Biochemist: The target is the addiction module toxin RelE: MATGRRLEHSGEFERALQSFAKKDRRLREQVGKVLELRLQQGPGNDPKLQRVEGCPVFKTRIPAQGRGKRGGARVIYYCDHERLLPLFIYIKSKKENTNREDIGQIRNALQAAGLWPE

The starting nanobody, numbered sequentially along its chain, is: QVQLVESGGGLVQPGGSLRLSCAASGFTFSTYTMGWFRQDPGKEREFVAALRWIIDTTAYADSVKGRFTISRDNAKNTLYLQMNNPKPEDTAVYYCAREDENRAPWIPENFDYWGQGTQVTVSS

Structural biologist: Every structure here, and every gain, loss or tie, is computed rather than measured.

Biochemist: What do the binder swaps Thr57Ala, Arg103Tyr, Glu109Ala and Asn110Gly do together?

Structural biologist: The variant is predicted to bind far worse, so the start remains the incumbent, our best design so far. Originally, binder Thr57 hydrogen-bonds to target Glu36, while binder Arg103 and Asn110 bond to the target backbone at Gly4 and Thr3, respectively. Losing those bonds may matter, but the variant cannot be placed reliably, and no single swap can be blamed.

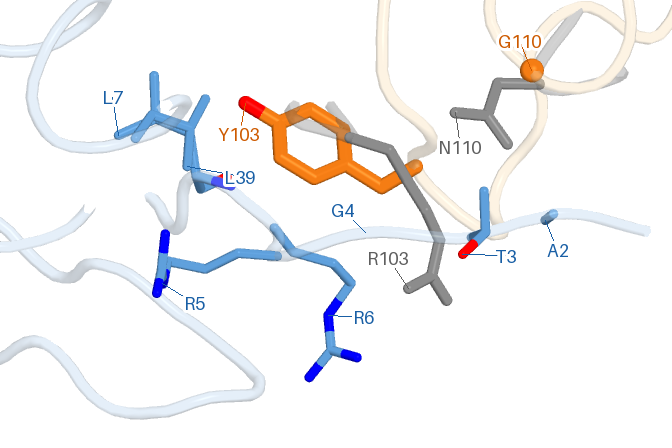
Arg103Tyr and Asn110Gly are overlaid on the starting pose near target Thr3, Gly4 and Arg6, with old side chains gray, new ones orange and target residues blue. The close-ups each come from a single predicted structure, whose polar contacts are dashed; the text counts only contacts that most of the models share.

Biochemist: What about Ala104Glu, Pro105Asp, Trp106Ala and Glu109Gln, all in CDR3?

Structural biologist: Computed binding goes down sharply. In the incumbent, Ala104 makes a backbone hydrogen bond with target Arg5 and nestles against target Leu39 and Gln40. Binder Pro105 rests on target Thr3 and Gly4, and binder Trp106 hydrogen-bonds to target Glu36. No dependable pose emerges, but crowding in acids and removing the indole could both hurt.

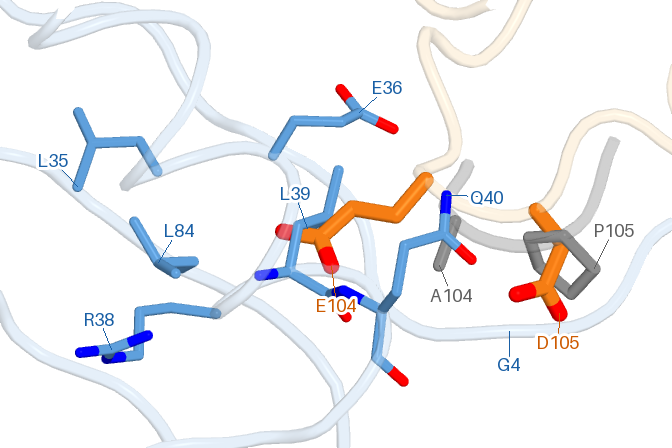
Ala104Glu and Pro105Asp are overlaid on the starting pose near target Gly4, Leu39 and Gln40.

Biochemist: And Arg52His alone, in CDR2?

Structural biologist: It scores far below the incumbent. Binder Arg52 forms a salt bridge with target Glu36. Histidine is shorter and mostly neutral, so it probably cannot sustain that pairing, though its own placement is uncertain.

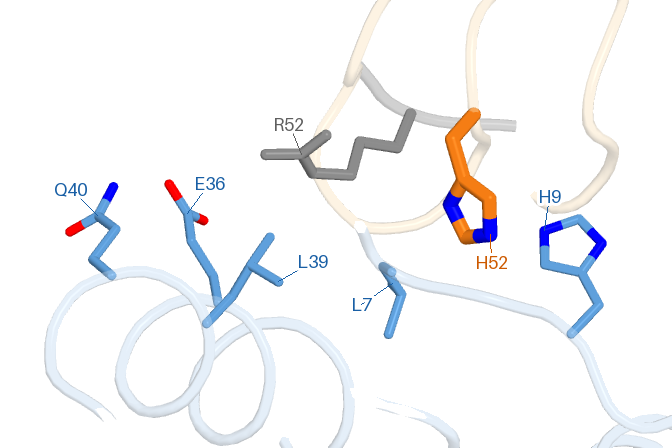
Arg52His is shown with target Glu36, Leu39 and Gln40.

Biochemist: How do Arg52Tyr, Arg103Tyr, Pro105Leu and Trp106Tyr fare?

Structural biologist: The predicted effect is strongly negative. Binder Arg52 and Trp106 both engage target Glu36, and tyrosine cannot replace the arginine's charge. Removing proline may also loosen CDR3 beside target Thr3 and Gly4. Without a trustworthy complex, these remain inferences about the whole set.

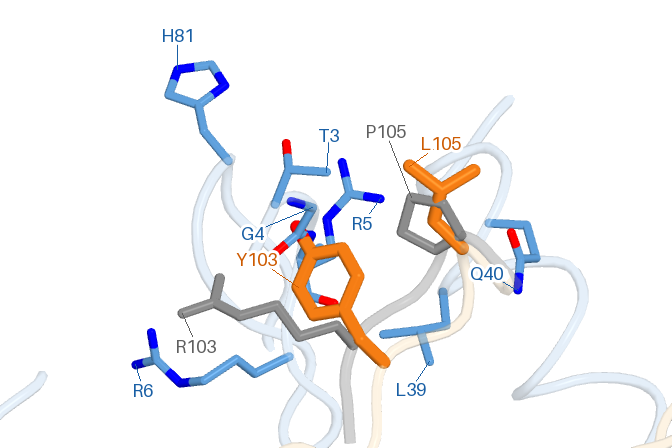
Arg103Tyr and Pro105Leu are superimposed on the starting pose beside target Thr3, Gly4 and Arg6.

Biochemist: What happens with Thr57Val?

Structural biologist: It is predicted to bind better and becomes the incumbent. The CDR2 threonine lies against target Gly32 and hydrogen-bonds to target Glu36. Valine, similar in size but with a methyl replacing the hydroxyl, gives up that bond and packs against both residues. Glycine leaves the helix surface exposed, which may suit a compact nonpolar neighbor.

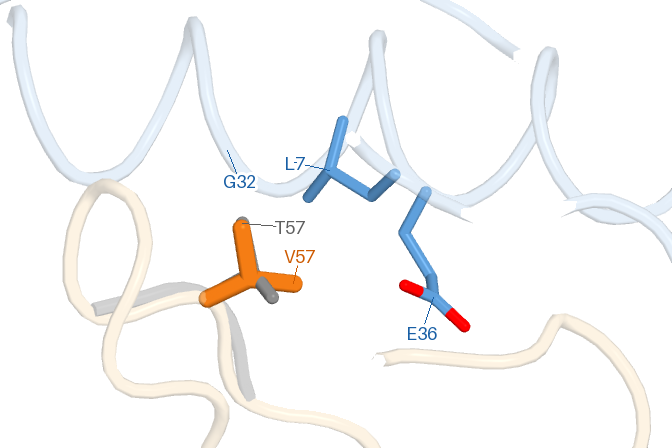
Thr57Val is shown with target Leu7, Gly32 and Glu36.

Biochemist: With Val57 carried forward, what does Ile55Pro do?

Structural biologist: Computed binding goes far down. The incumbent's Ile55 makes hydrophobic contact with target Phe13 and Leu17, while the variant has no clear docking position. Proline offers less reach and restricts the backbone, so it may both lose packing and distort CDR2.

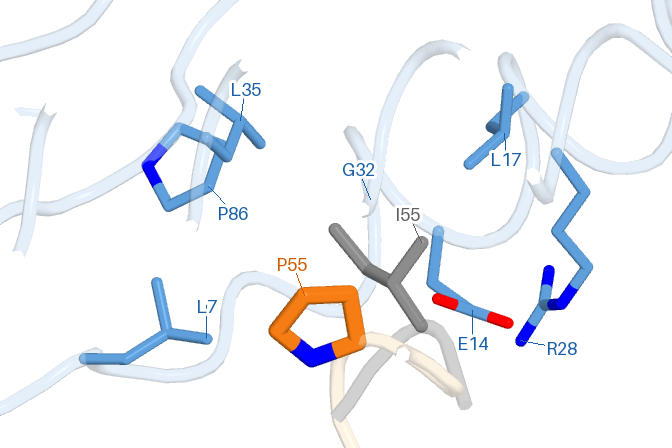
Ile55Pro is laid onto the incumbent's pose near target Leu7, Leu17 and Leu35.

Biochemist: And Arg103Tyr by itself?

Structural biologist: That is predicted to bind much worse. Binder Arg103 lies along target Ala2, Thr3 and Arg6 and hydrogen-bonds to the backbone of target Gly4. Tyrosine would remove a like-charge pairing with Arg6, yet the variant finds no convincing pose. In this background, arginine's bond or charge apparently outweighs any repulsion.

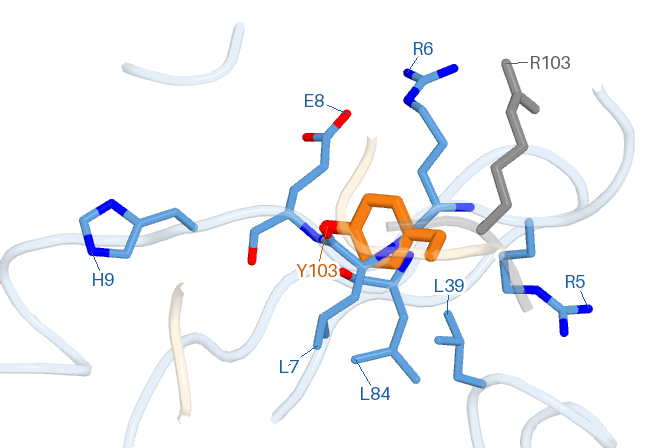
Arg103Tyr is overlaid on the incumbent's pose near target Arg5, Arg6 and Leu7.

Biochemist: What comes of Arg52Ile?

Structural biologist: It scores far below the incumbent. Isoleucine cannot form the salt bridge to target Glu36, and no reliable complex results. Together with the histidine swap, this suggests the position needs length and positive charge.

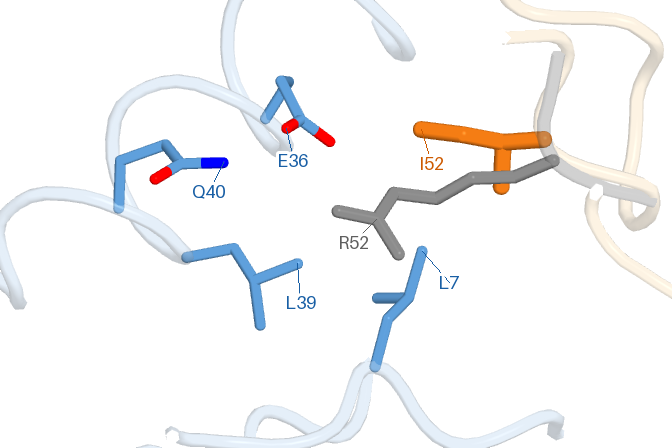
Arg52Ile is superimposed on the incumbent's pose with target Glu36, Leu39 and Gln40.

Biochemist: This round combines Ile54Leu, Asp56Asn, Arg103Asp and Glu109Asp. What is the result?

Structural biologist: The predicted effect is large and negative. Binder Ile54 sits against target Leu7, Glu8 and His9, and binder Asp56 forms a salt bridge with target Arg28. The swaps reshape the former, neutralize the latter and remove the arginine that bonds to target Gly4. An acid near target Arg6 sounds attractive, but the new contacts are unresolved and its effect cannot be separated.

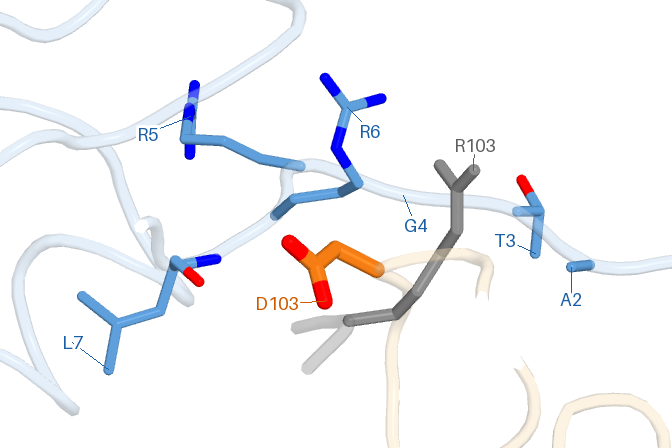
Arg103Asp is laid onto the incumbent's pose beside target Thr3, Gly4 and Arg6.

Biochemist: What about Ile54Met, Glu99Gln, Glu101Arg and Arg103Tyr?

Structural biologist: Computed binding goes up, and all four swaps join Val57 in the new incumbent. Binder Met54 keeps the contacts with target Leu7, Glu8 and His9. Binder position 99 has no persistent contact before or after. Binder Arg101 leans on target Arg6 despite their like charges, where glutamate only grazed the target. Binder Tyr103 covers target Ala2, Thr3 and Arg6 but lacks the bond to Gly4.

Elsewhere, binder Arg52 gains packing against target Glu36 and Leu39, binder Ile55 leaves target Phe13 and gains Leu7, and binder Trp106 loses its hold on target Glu36. Since Arg103Tyr alone scores so poorly, its effect seems to depend on its companions, but the contacts do not reveal which swap drives the gain.

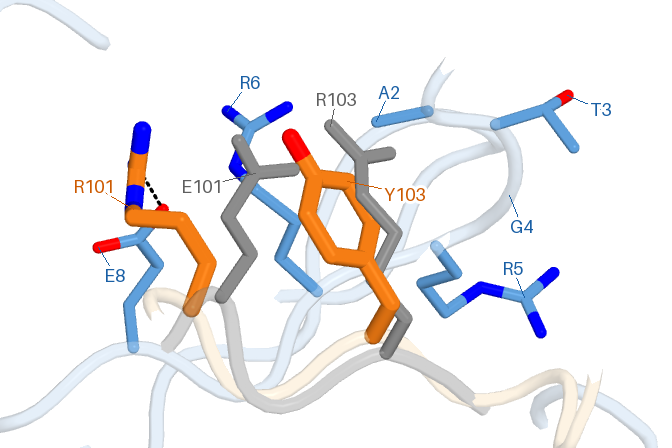
Arg103Tyr and Glu101Arg are shown with target Ala2, Thr3, Arg6 and Glu8.

Biochemist: From that incumbent, what do Ile55Pro, Asp56Thr, Asn102Lys and Ile107Phe do?

Structural biologist: The variant is predicted to bind far worse. Binder Ile55 now fits among target Leu7, Gly32, Leu35 and Glu36, and binder Asn102 pairs backbone to backbone with target Leu7. Binder Asp56 and Ile107 only brush the target. The new pose is uncertain; proline is a plausible culprit given its earlier result, but is not isolated here.

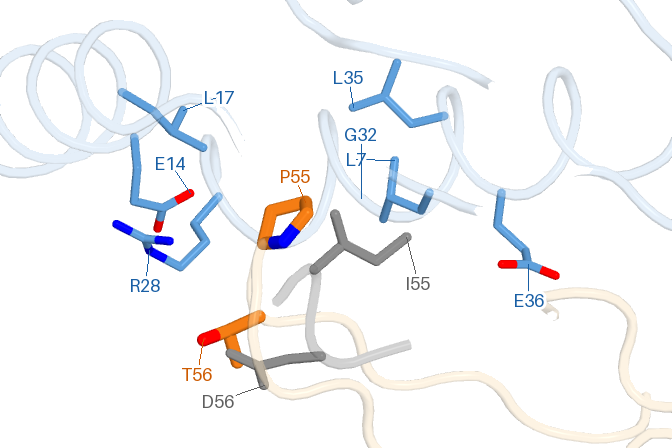
Ile55Pro and Asp56Thr are shown with target Leu7, Arg28, Gly32 and Leu35.

Biochemist: And Ile55Asn, Arg101Glu, Asn102Arg and Glu109Asp?

Structural biologist: Computed binding goes down steeply. Asparagine at binder position 55 puts a polar amide into a largely nonpolar site, and arginine at 102 may disturb the fit against target Leu7, though no firm pose confirms either idea. Restoring an acid at 101, near target Arg6, does not rescue the combination.

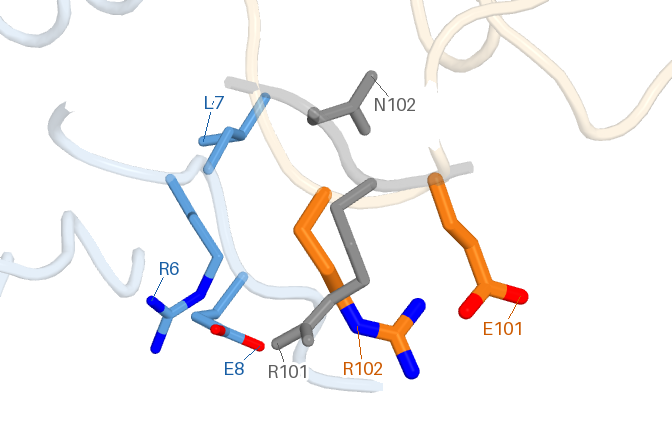
Asn102Arg and Arg101Glu are overlaid on the incumbent's pose beside target Arg6, Leu7 and Glu8.

Biochemist: How does Ile107Val compare?

Structural biologist: It scores about level with the incumbent, which stays. Either side chain only skims target Thr3, so trimming a carbon probably costs little. Packing against Thr3 passes from binder Tyr103 to binder Pro105.

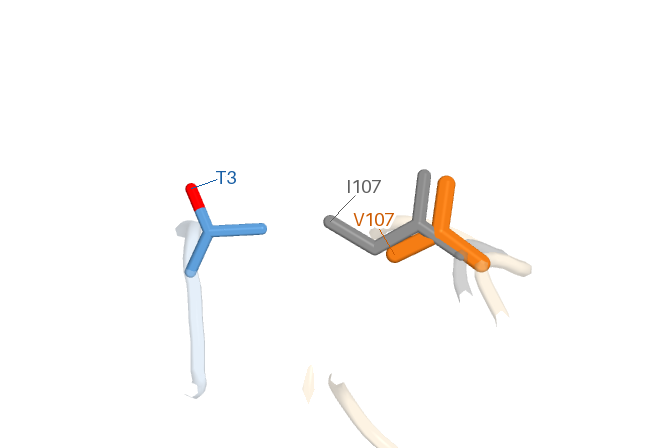
Ile107Val is shown beside target Thr3.

Biochemist: And Ile107Lys?

Structural biologist: Predicted binding is essentially unchanged, and Ile107 is kept. Lysine has no lasting target contact, where isoleucine has a glancing one with target Thr3. Tolerating both a smaller residue and a charged one suggests a peripheral position.

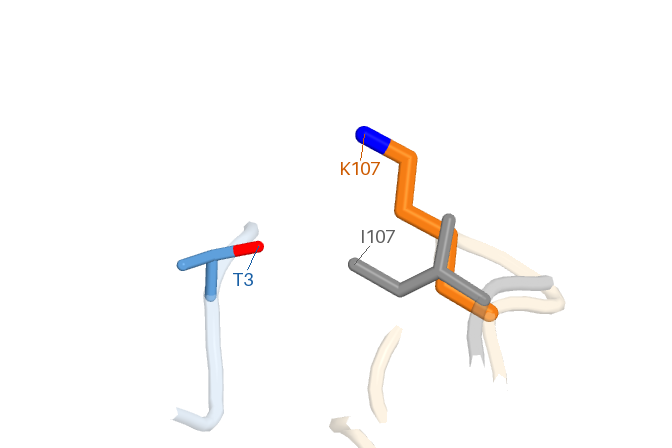
Ile107Lys is shown with target Thr3.

Biochemist: What do Val57Ile, Asn102Thr, Ile107Asn and Asn110Asp give?

Structural biologist: The predicted effect is heavily negative. Isoleucine adds bulk against target Gly32 and Glu36, and branched threonine might disturb the backbone pairing with target Leu7. Aspartate lacks the amide donor that binder Asn110 may use to bond to target Thr3. Any of these could contribute, and there is no credible pose to decide among them.

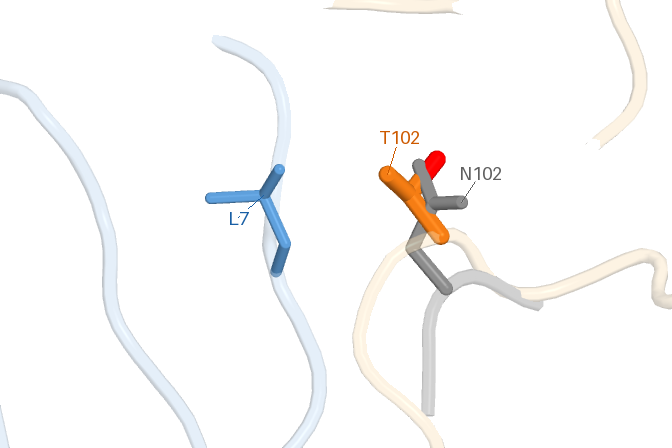
Asn102Thr is laid onto the incumbent's pose beside target Leu7.

Biochemist: What about Val57Arg?

Structural biologist: It scores far below the incumbent. Valine fits against target Gly32 and Glu36. Arginine could in principle pair with that glutamate, but the variant has no settled placement. The likely difficulty is fitting a long, charged side chain so close to the helix.

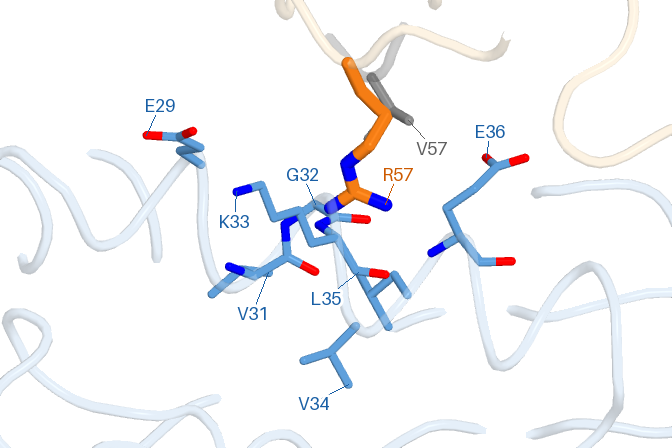
Val57Arg is superimposed on the incumbent's pose near target Gly32, Lys33 and Glu36.

Biochemist: Which design comes out best overall?

Structural biologist: The one carrying Ile54Met, Thr57Val, Glu99Gln, Glu101Arg and Arg103Tyr. It is predicted to bind far better than the start, with moderate confidence in its modelled interface. Its sequence is: QVQLVESGGGLVQPGGSLRLSCAASGFTFSTYTMGWFRQDPGKEREFVAALRWMIDVTAYADSVKGRFTISRDNAKNTLYLQMNNPKPEDTAVYYCARQDRNYAPWIPENFDYWGQGTQVTVSS

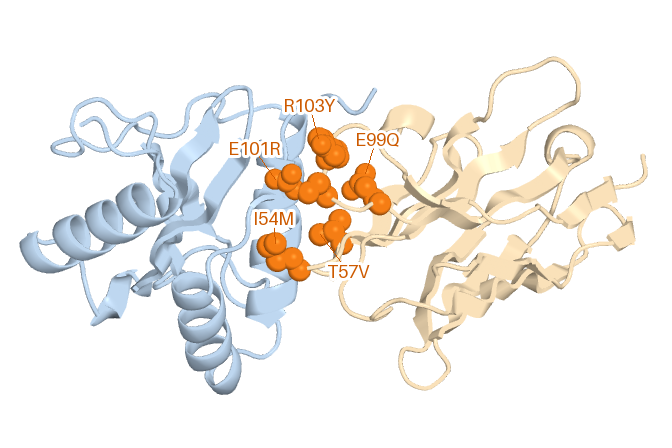
The final complex has the target in pale blue and the binder in pale orange, with side chains that differ from the start as orange spheres.

Biochemist: So what does this target want from a binder?

Structural biologist: The predictions favor a CDR2 that combines a salt bridge with nonpolar packing. That means binder Arg52 reaching target Glu36, a compact valine at 57 against target Gly32, and hydrophobic residues at 54 and 55 around target Leu7. Single swaps support the choices at 52, 55 and 57.

They also favor a CDR3 that follows the target's N-terminal stretch. Binder Asn102 and Ala104 pair through their backbones with target Leu7 and Arg5, binder Pro105 rests on target Gly4, and binder Asn110 bonds to the backbone of target Thr3. These residues change only in groups, so their side-chain requirements are less certain. Binder Arg101 and Tyr103 lie against target Arg6 and are favored as a set with Met54 and Gln99, while position 107 has room for variation.

The predictions argue against removing the charge at binder position 52, placing proline at 55 or arginine at 57, and introducing Tyr103 on its own.